Sequence variants of a minibinder against methylmalonyl-CoA epimerase

The target was methylmalonyl-CoA epimerase from the Terrabacteria group.

Target sequence: MASILRVDHIAVAVPSIAEARKQFEGLYGAVYLGQNEIVESQYIVAYFQVGEDIFTLLEGTTPESFVTQHVEKRGQGIQHMGVEVDDLDAFLAQLEDGGARVSNYIVREGVRKEALISPRSAFGIILQPIEWLGEMKTMPHAERIVAAGRMDAG

Starting binder sequence: MSLDEEFEDFVEAVEDLEDSRKARSIIRVLRILMDSGASGSLDSEDDLEELKAFLQNPKKARVYRAYKRVKKGDPDDPALRQELRDAFDDLIQ

Predicted complex (target, then binder):
């Protein structure tokens, strides 16, 4: 039986990373770890250490961006929640047997496997199960999340 | 070759992938794009969610944007069609 090992990260869609950053750093005590522009997907992601956990802030760069559309339709807030699993393929099979809708399956060799679970199957949250691979399995968590984000950057 | 015929070739190429879950994931969205072009509608909540998920991955987003440029522009423009093929080839590697 595959299982969730931990919360991997919480992604929050905002109109402006620059503005939200003032609150994250100035009021929440978050530590900024850097950011990347993901050109093809039309968003910027900023990474923050919040205690022992990782938050990301997402800002759309175009009106067509899925992040921009999230903010327009739902307001700023949680866009998705990443969870680390021990075996992604087994975990997804368990969820599909339970009736969940799985989408956007991606394998990045030596980095991670991941997919998205419909919010209708996950309490209204887009759930992103992730299995870290290779040297990423033992890399410090903040470091591997930033590294994976750089591989998506244009 | 028509855009529809080219998408059928894309589906065949994806069906040859070893990773069946990767193949199913890509084929689902190719079918959404083909169907939206035929009907002009993305009314299904499942299809909208699938497209949103698709756009979060940069290689998949490139395919979508290239497709939209073909549909919005001149579908016979060889540069637009070539970018679509390049995006697709990059996705399935």
């Amino acid at each position: 039986m595959a299982s969730i090992l931990r919360v991997d990260h919480i992604a929050v869609a905002v109109p402006s990373i620059a503005e939200a950053r003032k609150q994250f750093e100035g009021l929440y005590g978050a530590v900024y770890l850097g950011q990347n522009e993901i050109v093809e997907s039309q968003y910027i992601v900023a990474y923050f250490q919040v205690g022992e956990d990782i938050f990301t802030l997402l800002e759309g760069t175009t009106p067509e961006s899925f992040v921009t559309q999230h903010v327009e339709k739902r307001g700023q807030g949680i866009q998705h929640m990443g969870v680390e699993v021990d075996d992604l393929d087994a975990f997804l099979a368990q969820l599909e047997d339970g009736g969940a809708r799985v989408s956007n399956y991606i394998v990045r060799e030596g980095v991670r496997k991941e997919a998205l679970i419909s919010p209708r199957s996950a309490f209204g949250i887009i759930l992103q199960p992730i299995e870290w691979l290779g040297e990423m399995k033992t890399m410090p968590h903040a470091e591997r999340i930033v590294a994976a984000g750089r591989m998506d950057a244009g | 070759m028509s855009l529809d015929e080219e998408f059928e070739d894309f589906v065949e190429a994806v069906e040859d992938l070893e990773d069946s879950r990767k193949a199913r994931s890509i084929i689902r969205v190719l079918r959404i794009l083909m169907d939206s072009g035929a009907s002009g509608s993305l009314d299904s909540e499942d299809d909208l969610e699938e497209l949103k998920a698709f756009l979060q991955n940069p290689k998949k987003a490139r395919v979508y944007r290239a497709y939209k440029r073909v549909k919005k522009g001149d579908p016979d423009d060889p540069a637009l069609r070539q970018e679509l093929r390049d995006a697709f080839d990059d996705l399935i590697q």

All structures and effects on binding described here are computational predictions, plausible estimates that were not measured.

1. Binding to the target under R21Q/R62W was predicted to be impaired. The changes replaced binder arginines in helices 2 and 4 with an amide and a bulky aromatic ring. Neither this variant nor the starting design could be placed reliably on the target, so contacts offered no explanation. The starting design remained the parent.

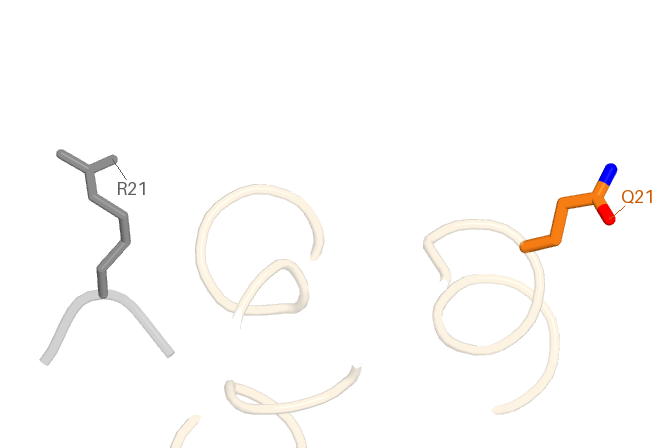
R21Q, with the parent overlaid on the variant and no target residue near enough to draw; in close-ups, old side chains are gray, new ones orange and target residues blue. Each close-up shows one of several predicted models, with close polar atoms joined by dashes; the text goes by what most predictions agree on, which may be fewer bonds.

2. E49Q/N57M/P58F/A61I amounted to a predicted setback. It removed a charge from binder helix 3 and added hydrophobic bulk to helix 4 and the preceding loop. The binding mode stayed uncertain, leaving the result unexplained, and the changes were dropped.

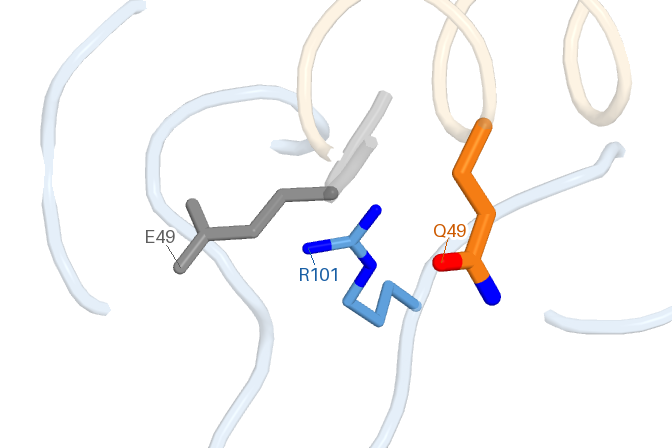
E49Q near target Arg101, with the parent overlaid on the variant.

3. Against the target, the Q56M variant was predicted to perform better than the parent. The binder now took up a defined position, with Met56 of helix 3 resting against target Phe66, His80 and Leu116. A flexible, nonpolar side chain probably suited this largely hydrophobic patch better than the glutamine amide. This variant became the parent.

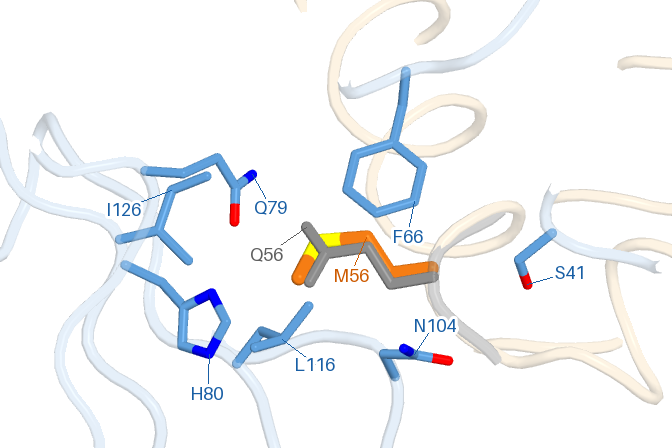
Q56M among target residues including Phe66, His80 and Leu116.

4. Predicted binding under R21M/S25T/L55A/A61D was severely impaired. In the parent, binder Arg21 formed a salt bridge with target Glu96 and lay against Leu92 and Tyr105, while binder Ser25 grazed target Asn104 and Tyr105. Binder Leu55 made a backbone hydrogen bond to target Ser41, and binder Ala61 sat against target Glu40 and Ser41. The variant had no reliable placement and was discarded. Losing the salt bridge or putting an acid beside target Glu40 could each have contributed.

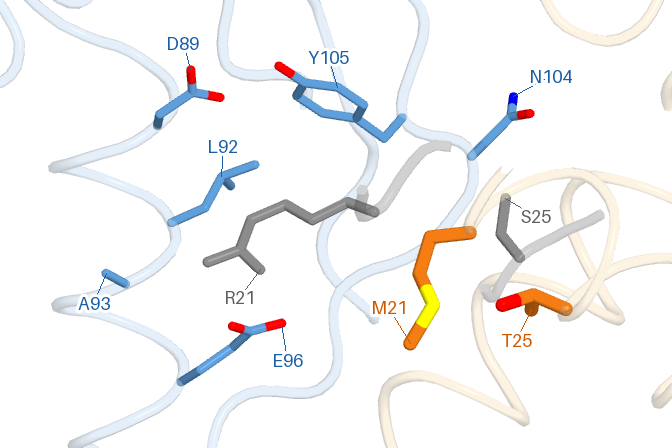
R21M/S25T overlaid on the parent complex, near target Leu92, Glu96, Asn104 and Tyr105.

5. R21Q/E50N/K52R/R62L represented a large predicted setback. It removed the charges that paired binder Arg21 with target Glu96 and binder Glu50 with target Arg101. It also replaced binder Arg62, which lay against target Glu40, while keeping a positive charge at binder position 52, near target Lys73 in the parent. The binding mode became uncertain, plausibly through poorer charge complementarity, and the parent was kept.

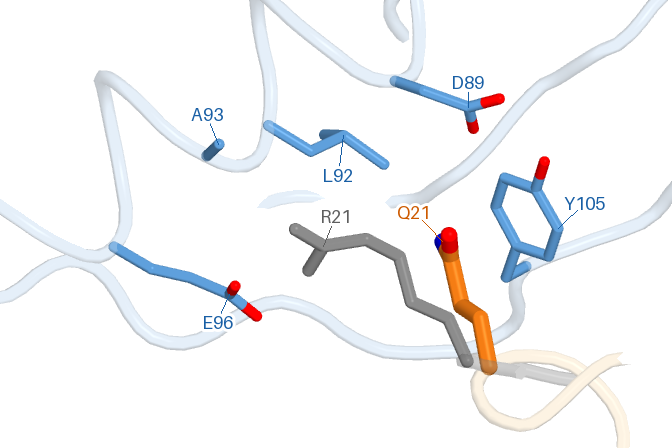
R21Q overlaid on the parent complex, near target Asp89, Leu92, Glu96 and Tyr105.

6. The D46N/N57Q variant was predicted to perform far worse than the parent. Binder Asp46 in helix 3 had formed salt bridges with target Arg101 and Arg120, and the binder's loop residue Asn57 had touched target Ile106. The variant lacked a dependable binding mode and was dropped. Neutralizing an acid that faced arginines was a likely cause, although the longer side chain at position 57 could also have mattered.

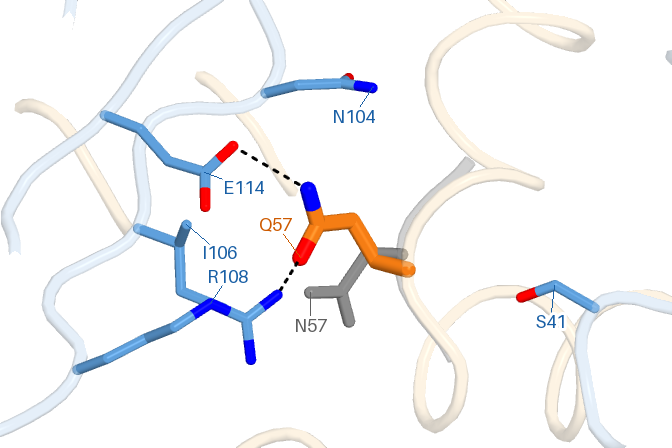
N57Q with nearby target residues including Asn104, Ile106 and Glu114.

7. Modelled binding under K22R/S25G/R62D/R65W was greatly weakened. In the parent, binder Lys22 lay against target Tyr105, which binder Ser25 also brushed. Binder Arg62 and Arg65 both met target Glu40, the latter through a salt bridge. The variant could not be placed with confidence and was rejected. An acid and a tryptophan presumably suited target Glu40 poorly, and glycine may have destabilized binder helix 2.

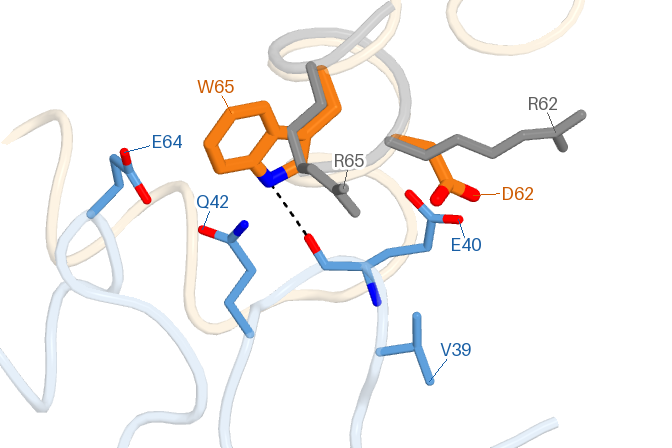
R62D/R65W with target Val39, Glu40, Gln42 and Glu64.

8. R65I alone was a large predicted setback. Isoleucine could not reproduce the salt bridge from binder Arg65 in helix 4 to target Glu40, and the complex was no longer well defined. This suggested that the target carboxylate needed a complementary polar partner here. The parent was retained.

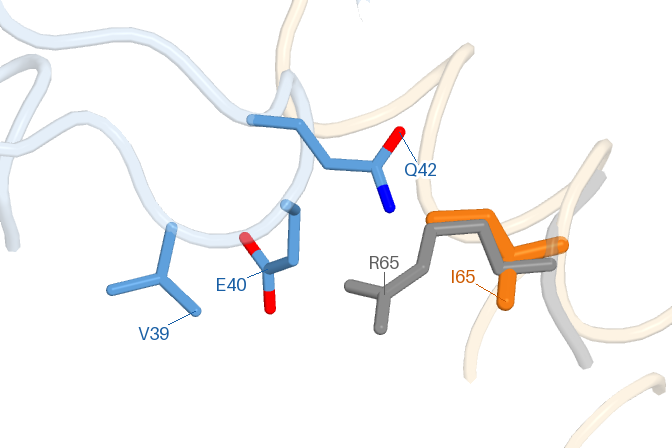
R65I with target Val39, Glu40 and Gln42.

9. Against the target, the M56V variant was computed to perform far worse than the parent. Binder Met56 had reached target Phe66, His80 and Leu116, whereas valine gave no reliable placement. Hydrophobicity alone thus appeared insufficient: the short, β-branched valine probably could not reach as far, and it is also less favorable in a helix. Methionine was kept.

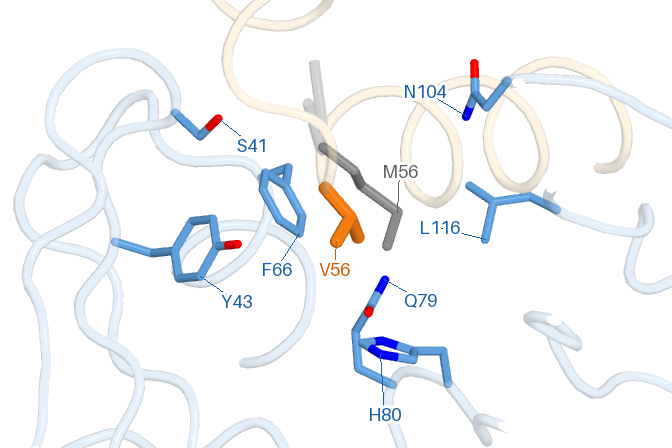
M56V among target residues including Phe66, His80 and Leu116.

10. Binding under R62K was predicted to be roughly preserved. Binder Lys62 lay against target Glu40 as the arginine had, suggesting that either long, basic side chain could serve there. With no clear gain, the parent stayed unchanged.

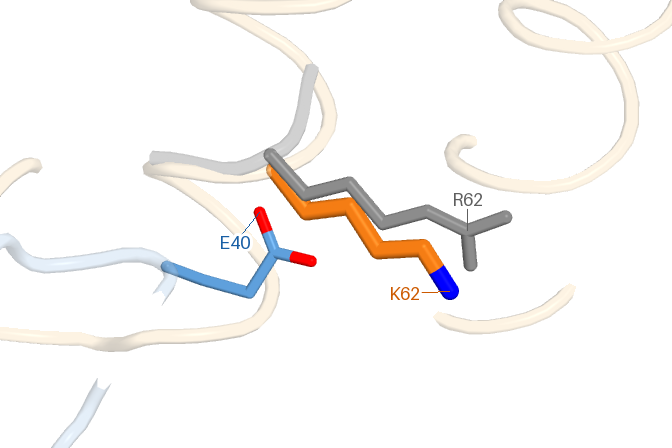
R62K beside target Glu40.

11. K22V/K52Q brought a large predicted improvement. Binder Val22 kept the contact that lysine had made with target Tyr105. In helix 3, binder Lys52 had been close to the like-charged target Lys73, whereas the neutral Gln52 lightly touched target Phe66. Elsewhere, binder Glu45 gained a salt bridge with target Arg120. Relief of repulsion and a compact nonpolar contact with the tyrosine were both plausible benefits, but neither change was examined alone. This variant became the parent.

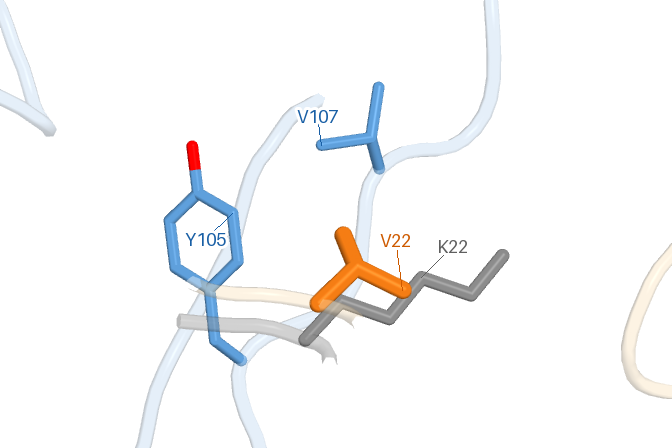
K22V with target Tyr105 and Val107.

12. The R21S/E50Y/L55H/M56F variant was predicted to fare far worse than the parent. It removed the binder side chains that formed salt bridges with target Glu96 and Arg101, and replaced binder Leu55, whose backbone bonded to target Ser41. It also put a rigid ring where binder Met56 had fitted against target Phe66, His80 and Leu116. No dependable binding mode remained, and no single change could be blamed. The variant was discarded.

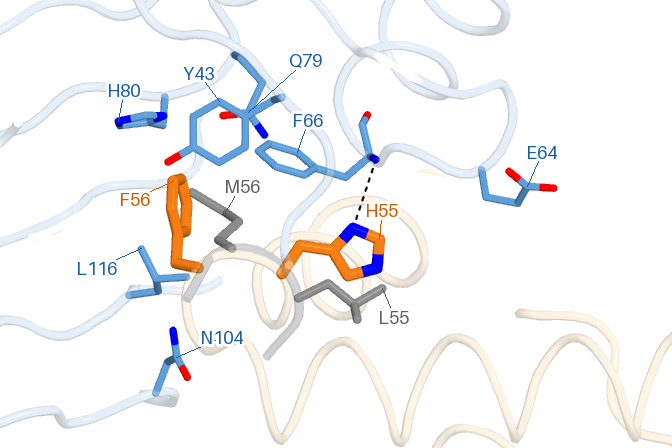
L55H/M56F among target residues including Tyr43, Phe66, His80 and Leu116.

13. Predicted binding under A53M/N57D/R62K/R65N was improved. Binder Ala53 in helix 3 had contacted target Asn104; Met53 kept the backbone hydrogen bond to that residue and extended to target Ser103, Leu116, Ser118 and Ile126. Binder Asp57 and Lys62 preserved the contacts with target Ile106 and Glu40, respectively. Binder Asn65 replaced the salt bridge to target Glu40 with hydrogen bonds to its side chain and backbone. Elsewhere, binder Asp19 met target Tyr105, and binder Arg21 and Arg24 gained salt bridges to target Asp89 and Glu96, respectively. Packing was lost between binder Ser25 and target Tyr105, and between binder Asp46 and target Arg101. Fuller hydrophobic burial by methionine may have helped, but its share was not isolated. All four changes were carried into the new parent.

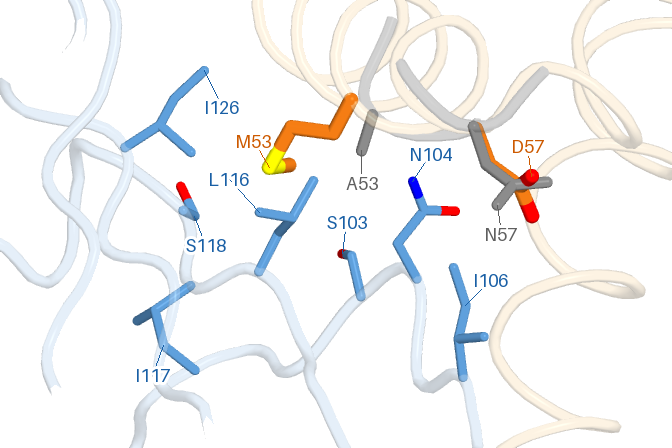
A53M/N57D with target residues including Asn104, Ile106, Leu116 and Ile126.

14. R21L/S25L was a large setback in the predictions. Binder Arg21 had paired with target Asp89 and Glu96 and lain along Leu92 and Tyr105, whereas Leu21 only grazed Glu96. Binder Ser25 had touched target Ser103 and hydrogen-bonded to the backbone of Asn104 and Tyr105; Leu25 merely brushed Ser103. Among other losses, the salt bridges from binder Arg24 to target Glu96 and from binder Glu49 to target Arg120 disappeared. This face of helix 2 seemed to depend on polar interactions that leucine could not supply, and the parent was kept.

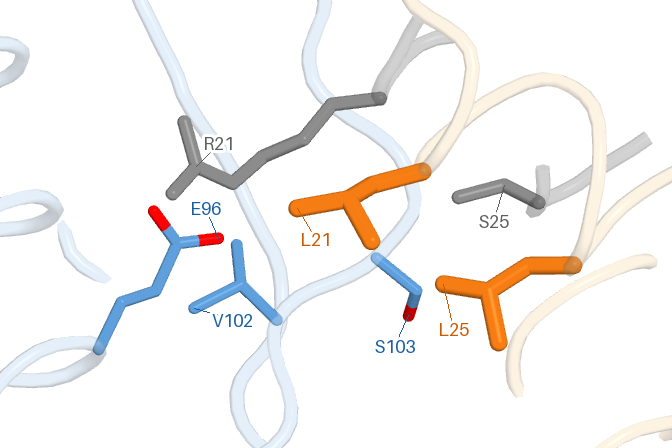
R21L/S25L near target Glu96, Val102 and Ser103, with the parent overlaid on the variant.

15. Against the target, the D19Y variant was predicted to perform far worse than the parent. Binder Asp19, in the loop before helix 2, had rested against target Tyr105, and with tyrosine the placement became uncertain. The ring may have been too bulky, or the aspartate may have stabilized the start of the helix, but the contacts did not settle this. The change was dropped.

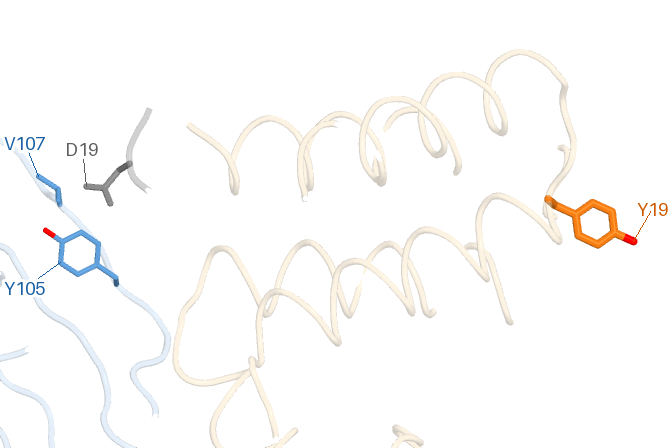
D19Y overlaid on the parent complex, near target Tyr105 and Val107.

16. Computed binding under L55F/N65D was strongly impaired. Binder Phe55 retained the backbone hydrogen bond to target Ser41 and added contact with Phe66, but binder Asp65 lost the hydrogen bonds to target Glu40 and found no stable partner. Farther away, binder Asp19, Arg21 and Glu49 lost their links to target Tyr105, Asp89 and Arg120, respectively. Exchanging a hydrogen-bond donor for a like charge beside target Glu40 was a plausible cause, although the phenylalanine could not be cleared. Neither change was kept.

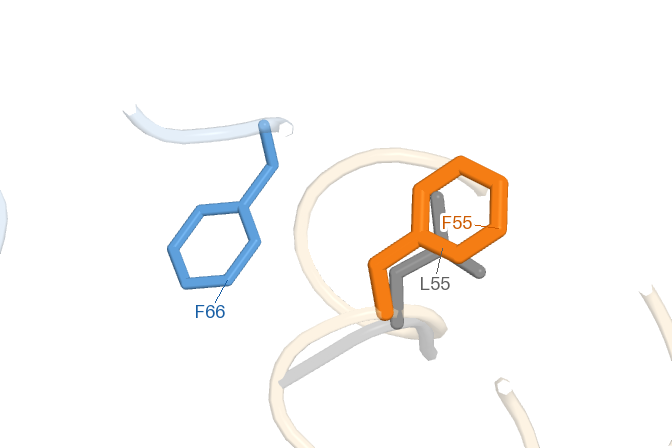
L55F beside target Phe66.

17. R21E/A61E amounted to a large predicted setback. Binder Glu21 touched target Val102 instead of pairing with Asp89 and Glu96. Binder Glu61 hydrogen-bonded to target Gln42 and the Phe66 backbone, whereas alanine had sat against Glu40 and Ser41. The binder shifted, gaining bonds to target His70 and Arg74 but losing contacts made by its own Asp19, Arg24 and Ser25. Repulsion between the new glutamates and the target's acids probably drove the shift. The parent was retained.

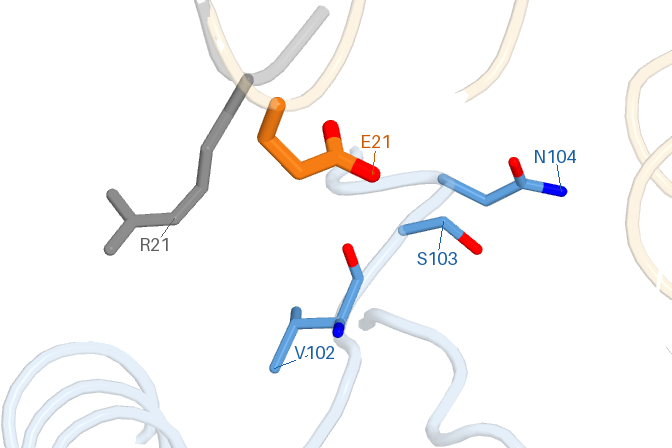
R21E near target Val102, Ser103 and Asn104, with the parent overlaid on the variant.

The best design overall was variant 13, which carried K22V/K52Q/A53M/Q56M/N57D/R62K/R65N relative to the start. Its interface was modelled with confidence, and it was predicted to bind far better than the starting design.

Final binder sequence: MSLDEEFEDFVEAVEDLEDSRVARSIIRVLRILMDSGASGSLDSEDDLEELQMFLMDPKKAKVYNAYKRVKKGDPDDPALRQELRDAFDDLIQ

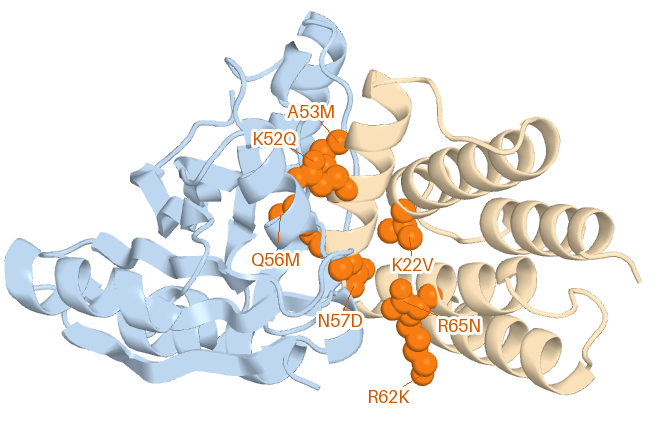
The final complex, with the target in pale blue, the binder in pale orange and side chains that differ from the start as orange spheres.

The predictions favored a hydrophobic center flanked by matched polar groups. In binder helix 3, this meant a long, flexible methionine at position 56 against target Phe66, His80 and Leu116. Variants with several changes also supported binder Met53 against target Leu116 and Ile126, a neutral residue at binder position 52, and acids at 46, 49 and 50 facing target Arg101 and Arg120.

In and near binder helix 2, the favored design had Arg21 and Arg24 facing the acidic patch of target Asp89 and Glu96, a small hydrogen-bonding serine at 25, and compact residues at 19 and 22 against target Tyr105. In binder helix 4, it met target Glu40 with alanine at 61, a basic residue at 62 and a hydrogen-bond donor at 65. The predictions disfavored binder Val56, Ile65 and Tyr19 individually, as well as combinations that replaced binder Arg21, neutralized acids facing the target's arginines, or placed acids beside target Glu40.